The starting design was a 71-residue helical minibinder that lay with its first and third helices against a largely helical face of its target, a putative pterin-4-alpha-carbinolamine dehydratase.

Target sequence: MTEKLSAETRGPLLDPLLQNGWEMVDGRDAIVKTFKFDDFAHAFGWMASAAIWAEKWGHHPEWSNVYNKVTVTLTTHDVDGLSTLDAKLARKMDGL

Starting binder sequence: SAASSKRNFRAAAEQLIDRGEFLEAKMGPYLSVKQRRALLQEEARRLARMYGLTEAQIEVLREIVRLYAPD

Backbone model:
Amino acid sequence: MTEKLSAETRGPLLDPLLQNGWEMVDGRDAIVKTFKFDDFAHAFGWMASAAIWAEKWGHHPEWSNVYNKVTVTLTTHDVDGLSTLDAKLARKMDGL
Amino acid sequence: SAASSKRNFRAAAEQLIDRGEFLEAKMGPYLSVKQRRALLQEEARRLARMYGLTEAQIEVLREIVRLYAPD
């Protein structure tokens, strides 16, 4: 079950992400981070790894790849903003 | 104090998140979601008692349990 982040859940779930390079998207309740790799193959391999977790959790990022960079935006349309699953996926992406 | 309570809650939440991630990532092939939920619920109760959490804070821990062991 996907739940919108509340005032109480934002601290433990969101603040560590904001301290690790994620940023709030201007004008949206969403977070964004650009990941940089050695080359396209490393970027694509990382995306494939992240996609496995995204599919397992049924929660998929808005993302783009240009050469060695992947820009990931996370938000949850069903709750019109950030959810606990956005935070969980972002945490996983930081650890891959 | 309010500062102490916030610090305690953050510590409890971080420990529960770490436990949930471990059980899902490392023990996932060996535990059903129901088994993972039971372990996380027990851990949440232990943390709530250890840190003296309020009912509102305990409800956040329950939300974290649902995040790592849905349904």

All structures and binding outcomes here were computed, not measured.

Along helix 1, the binder's Phe9 and Ala13 rested on target Pro12, while Ile17, Asp18 and Glu21 gathered around target Arg91, and Glu24 reached target Trp57 and Lys88. Helix 3 met the target's N-terminal stretch through Val60, Glu63 and Arg66, and set Leu67 and Tyr68 against target Lys88. Each mutant was compared with the baseline, meaning the best design up to that point.

The first mutant, Ala25Glu, replaced a helix 1 alanine that only grazed target Lys92. The predicted call was enhanced binding. The glutamate lay against target Trp53 and formed a salt bridge with Lys92, so its extra reach and negative charge probably both helped. This mutant became the baseline.

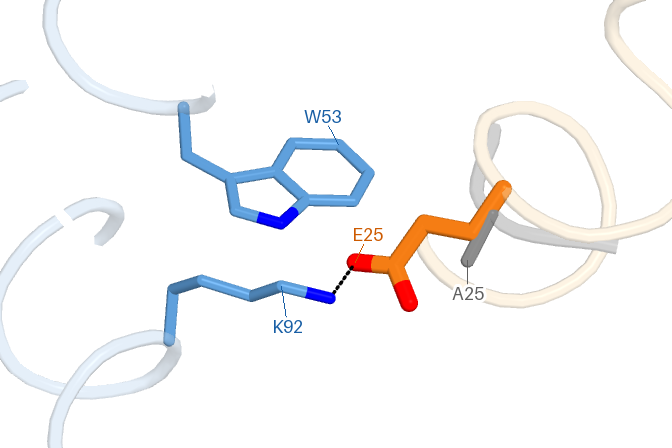
Ala25Glu beside target Trp53 and Lys92, with the old side chain in gray, the new one in orange and target residues in blue. Dashes in these pictures mark polar contacts in a single prediction; the text goes by what most predictions agree on, which may be fewer bonds.

Ile17Met changed a helix 1 residue that touched target Leu13 and Arg91. With methionine in place, predicted affinity roughly held, and the baseline kept its isoleucine. Methionine met the same two partners, apparently an adequate hydrophobic substitute, although contacts shifted elsewhere and binder Arg10 traded its salt bridge with target Asp15 for a hydrogen bond to target Gln19.

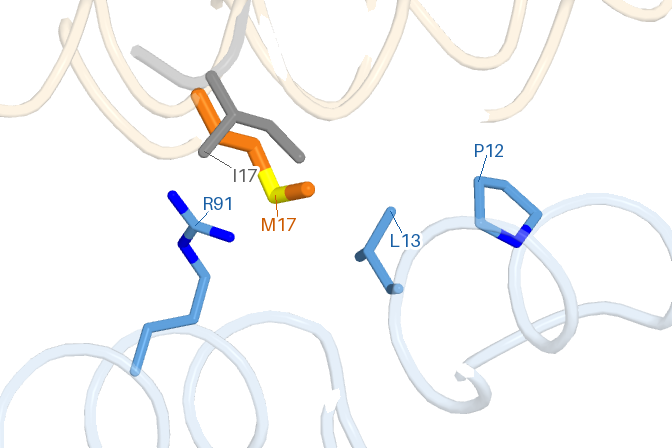
Ile17Met with target Pro12, Leu13 and Arg91.

On helix 3, Leu67Ile altered a leucine that nestled against target Thr84, Leu85 and Lys88, with a backbone hydrogen bond to the lysine. Modelled binding afterwards was much weaker. Isoleucine retained only Thr84, and binder Glu24 lost its hold on target Trp57. Branching next to the backbone seems to be the wrong shape for this spot.

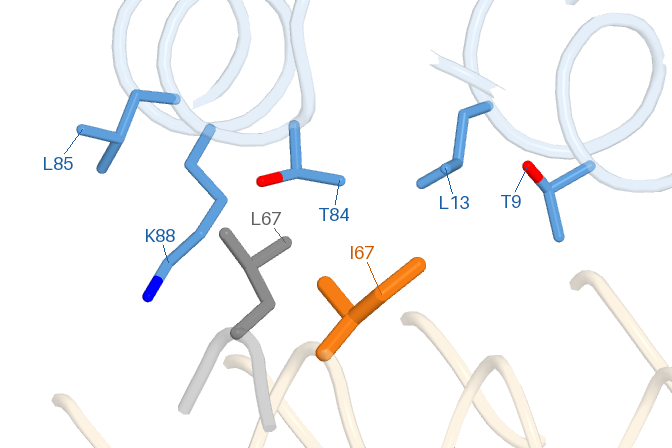
Leu67Ile among target Thr9, Leu13, Thr84, Leu85 and Lys88.

Glu24Ile replaced the helix 1 glutamate that leaned on target Trp57, hydrogen-bonded to it and paired with target Lys88. According to the model, this sharply decreased binding. The binder could no longer be placed reliably, plausibly because a hydrocarbon side chain can make neither polar interaction.

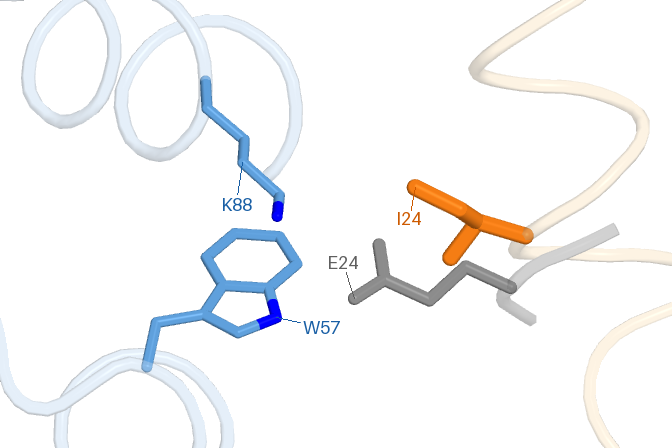
Glu24Ile beside target Trp57 and Lys88.

Ala13Trp put a tryptophan where a helix 1 methyl group had rested on target Pro12. The computed verdict was greatly reduced binding. No dependable complex emerged, and I suspect the helix passes too close to the target here to admit an indole ring.

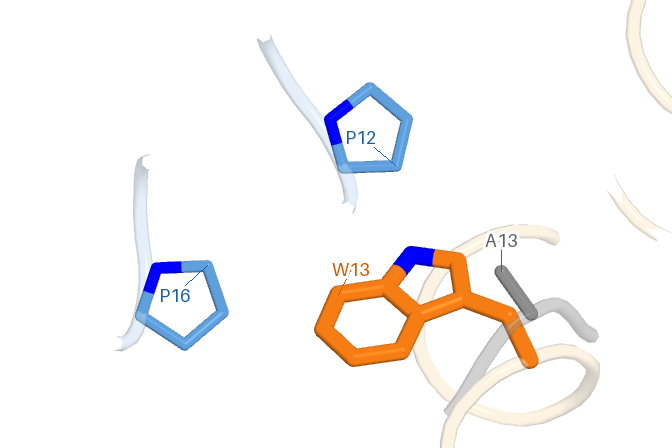
Ala13Trp near target Pro12 and Pro16.

Tyr68Trp exchanged the helix 3 ring lying against target Lys88 for a larger one. The predicted effect on binding was negative. Tryptophan still touched Lys88, but binder Val60 left target Thr9, while binder Ile17 and Leu67 picked up target Pro12 and Leu13, respectively. The binder may have shifted a little, though these contacts do not clearly explain the loss.

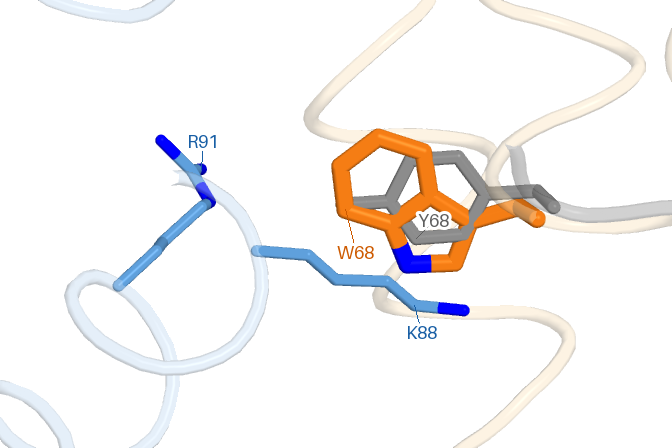
Tyr68Trp with target Lys88 and Arg91.

Glu21Asp shortened the helix 1 acid that ran alongside target Arg91 and formed a salt bridge with it. The prediction came back as far weaker binding, with no trustworthy placement of the binder. Since the charge was unchanged, the reach of the side chain probably mattered.

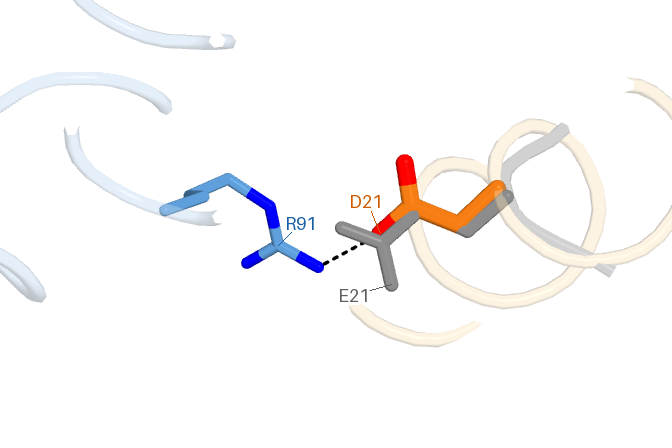
Glu21Asp beside target Arg91.

Glu24Met returned to the glutamate that engaged target Trp57 and Lys88, this time with a long, unbranched replacement. Predicted affinity fell steeply, and the model again found no convincing arrangement. With both methionine and isoleucine faring badly, the missing carboxylate was a likelier cause than side-chain shape.

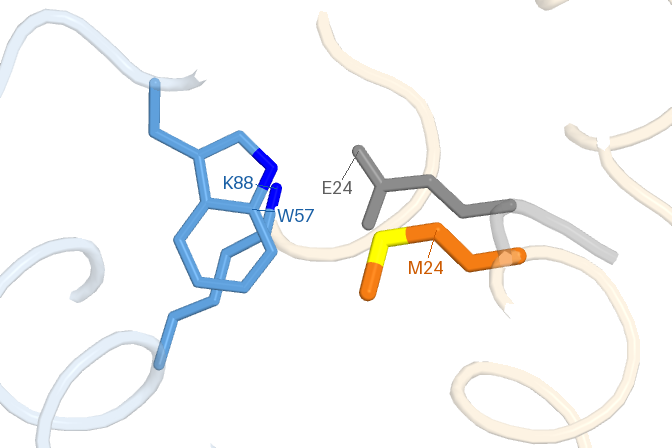
Glu24Met beside target Trp57 and Lys88.

Arg10Tyr changed a helix 1 arginine that, in the baseline, lay across target Gly11, Pro12 and Asp15 and made a salt bridge with the aspartate. Modelled binding afterwards was much stronger. Tyrosine covered the same residues and hydrogen-bonded to both Asp15 and the backbone of Gly11. On helix 3, binder Glu63 gained a hydrogen bond to target Thr9, and Ile64 met target Leu13. A flat, rigid ring likely suits the shallow glycine-proline surface better than a flexible arginine does. The change joined Ala25Glu in the baseline.

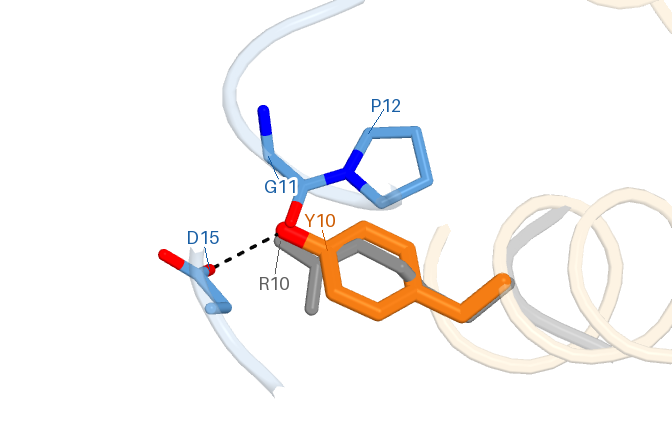
Arg10Tyr against target Gly11, Pro12 and Asp15.

Ile64Trp enlarged the helix 3 residue that now touched target Leu13. According to the model, binding decreased severely. There was no reliable complex to inspect, but crowding between the helix and the target is a reasonable guess.

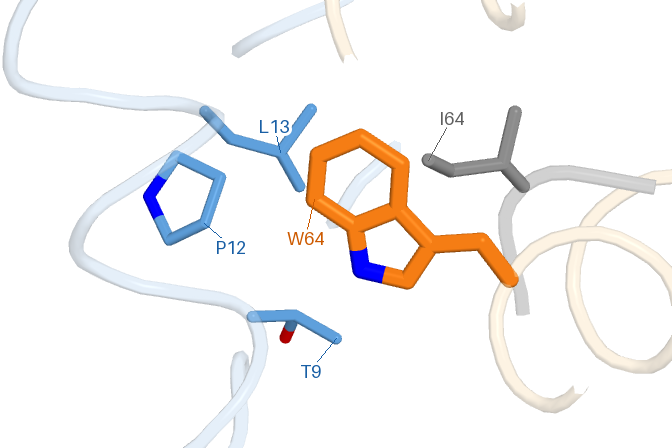
Ile64Trp near target Thr9, Pro12 and Leu13.

Glu21Asp then came up on the Tyr10 baseline, where the glutamate still lay along target Arg91 and paired with its charge. The computed verdict was again greatly reduced binding. This time the aspartate could be seen keeping the salt bridge but losing the packing, which suggests that glutamate's extra methylene supplies something the charge alone cannot.

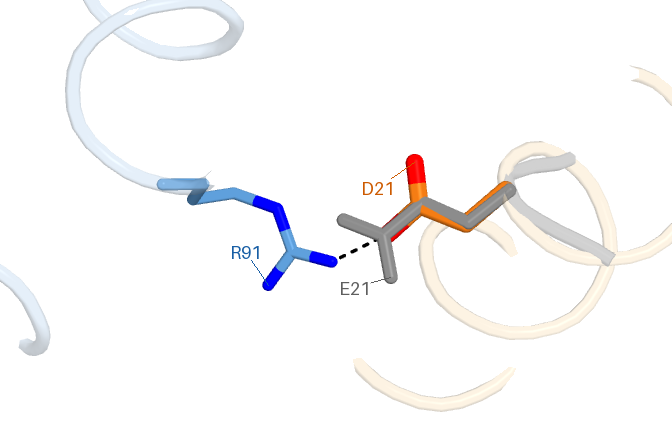
Glu21Asp and target Arg91.

Glu63Arg reversed the charge of a helix 3 residue that touched and hydrogen-bonded to target Thr9 while sitting near the like charge of target Glu3. The predicted effect on binding was negative. Arginine did form a salt bridge with Glu3 and a hydrogen bond to target Ser6, and it stayed on Thr9, but binder Ile64 lost target Leu13. The new polar contacts may have come at the expense of neighboring hydrophobic packing.

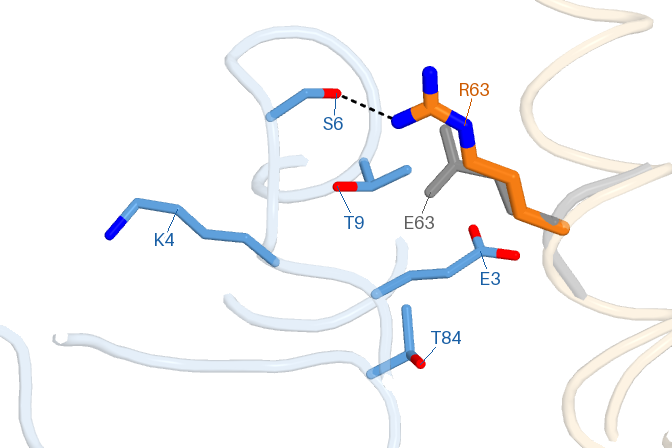
Glu63Arg with target Glu3, Lys4, Ser6, Thr9 and Thr84.

Ile17Tyr+Glu63His changed both the isoleucine resting on target Arg91 and that same glutamate by target Thr9 and Glu3. The predicted call was a large loss of binding, and the binder's position was left uncertain. Tyrosine might have crowded the group around Arg91, but neither change was tested alone, so the blame cannot be assigned.

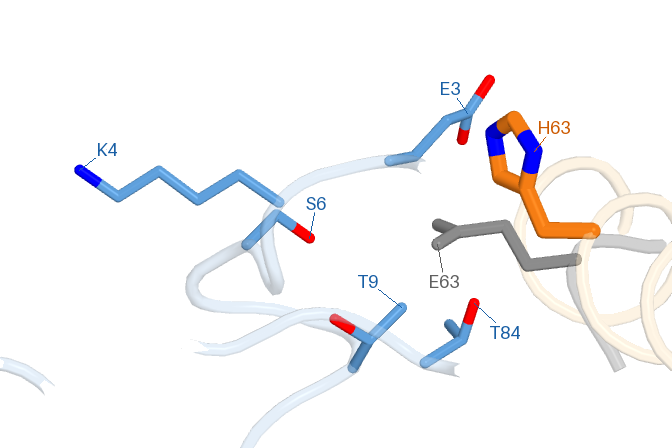
The Glu63His change with target Glu3, Lys4, Ser6, Thr9 and Thr84.

Phe9Leu+Glu63Val replaced the helix 1 ring on target Pro12 together with the glutamate beside target Thr9 and Glu3. With this pair in the binder, predicted affinity rose. Leucine kept the Pro12 contact and valine sat against Thr9, while binder Val60 reached Pro12 and Ala13 drew away from it. Removing a repulsive charge without adding bulk may have helped, although the leucine could also have contributed. Both changes entered the baseline.

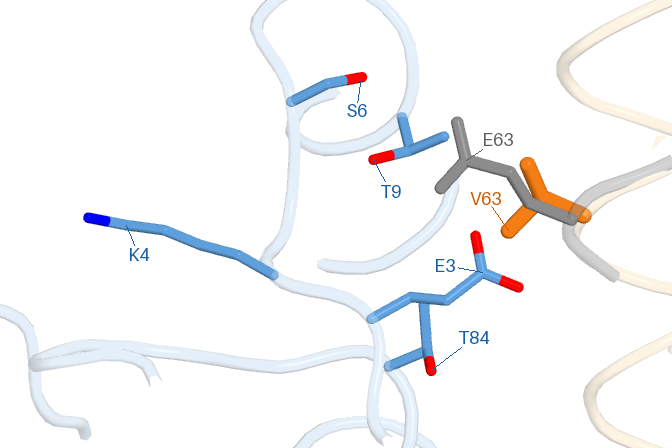
The Glu63Val change with target Glu3, Lys4, Ser6, Thr9 and Thr84.

Gln35Glu+Thr54Asn altered a helix 2 residue and a loop residue, neither in lasting contact with the target. Modelled binding was about the same. The new side chains also stayed off the interface, which presumably explains the result, and the pair was not carried forward.

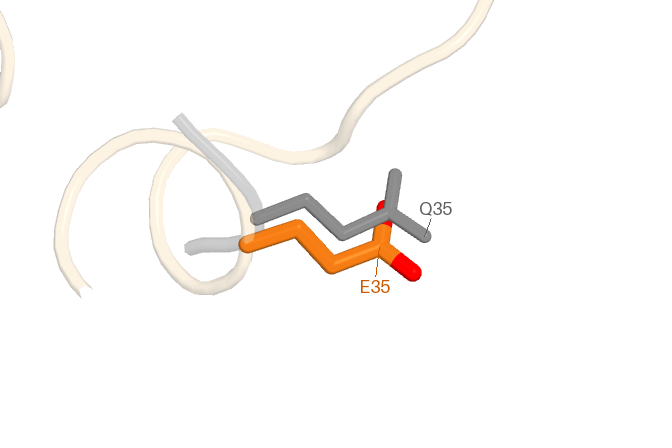
The Gln35Glu change, with no target residue near enough to draw.

Val63Gln put a longer, neutral, polar side chain in place of the valine against target Thr9. According to the model, it decreased binding. Glutamine hydrogen-bonded to Thr9 instead of packing against it, and binder Val60 lost target Pro12. As glutamine carries no charge, valine's advantage over it probably lay in a compact nonpolar fit, and valine stayed.

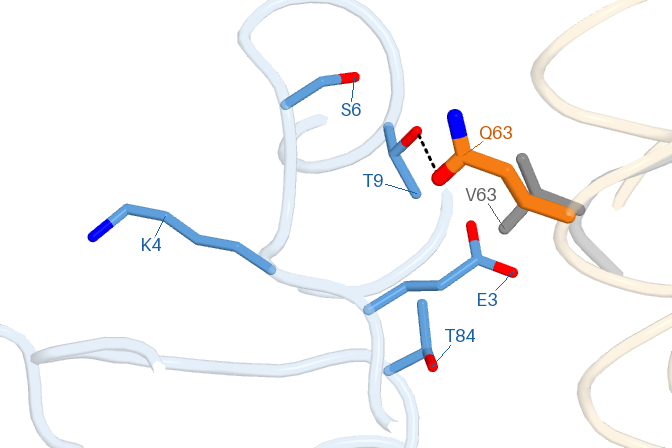
Val63Gln with target Glu3, Lys4, Ser6, Thr9 and Thr84.

The best design of the series was therefore Phe9Leu+Arg10Tyr+Ala25Glu+Glu63Val. It had a confidently modelled interface and was predicted to bind far better than the start.

Final binder sequence: SAASSKRNLYAAAEQLIDRGEFLEEKMGPYLSVKQRRALLQEEARRLARMYGLTEAQIEVLRVIVRLYAPD

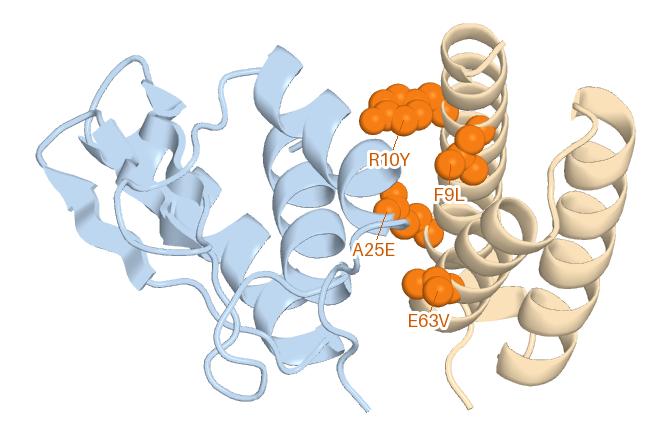
The whole final complex, with the target in pale blue, the binder in pale orange and the side chains that differ from the start as orange spheres.

Taken together, the predictions favored a binder that presents a row of acids to the target's basic C-terminal helix. In the final model, binder Glu14, Asp18 and Glu21 paired with target Arg91, Glu24 with Lys88, and Glu25 with Lys92. Glutamate was the preferred residue at binder positions 21, 24 and 25, where it also packed against target Arg91, Trp57 and Trp53, respectively. Against the target's N-terminal helix, the largest predicted gain came from a tyrosine at binder position 10, covering target Gly11 and Pro12 and hydrogen-bonding to Asp15.

Around these anchors, the predictions favored closely fitting, mostly hydrophobic binder residues: isoleucine or methionine at 17, valine at 63, isoleucine at 64, leucine at 67 and tyrosine at 68, with leucine at 9 supported only as part of a pair. They argued against tryptophan at 13, 64 or 68, a shorter acid at 21, a nonpolar residue at 24, beta branching at 67, and long polar side chains at 63, even one that offered a new salt bridge.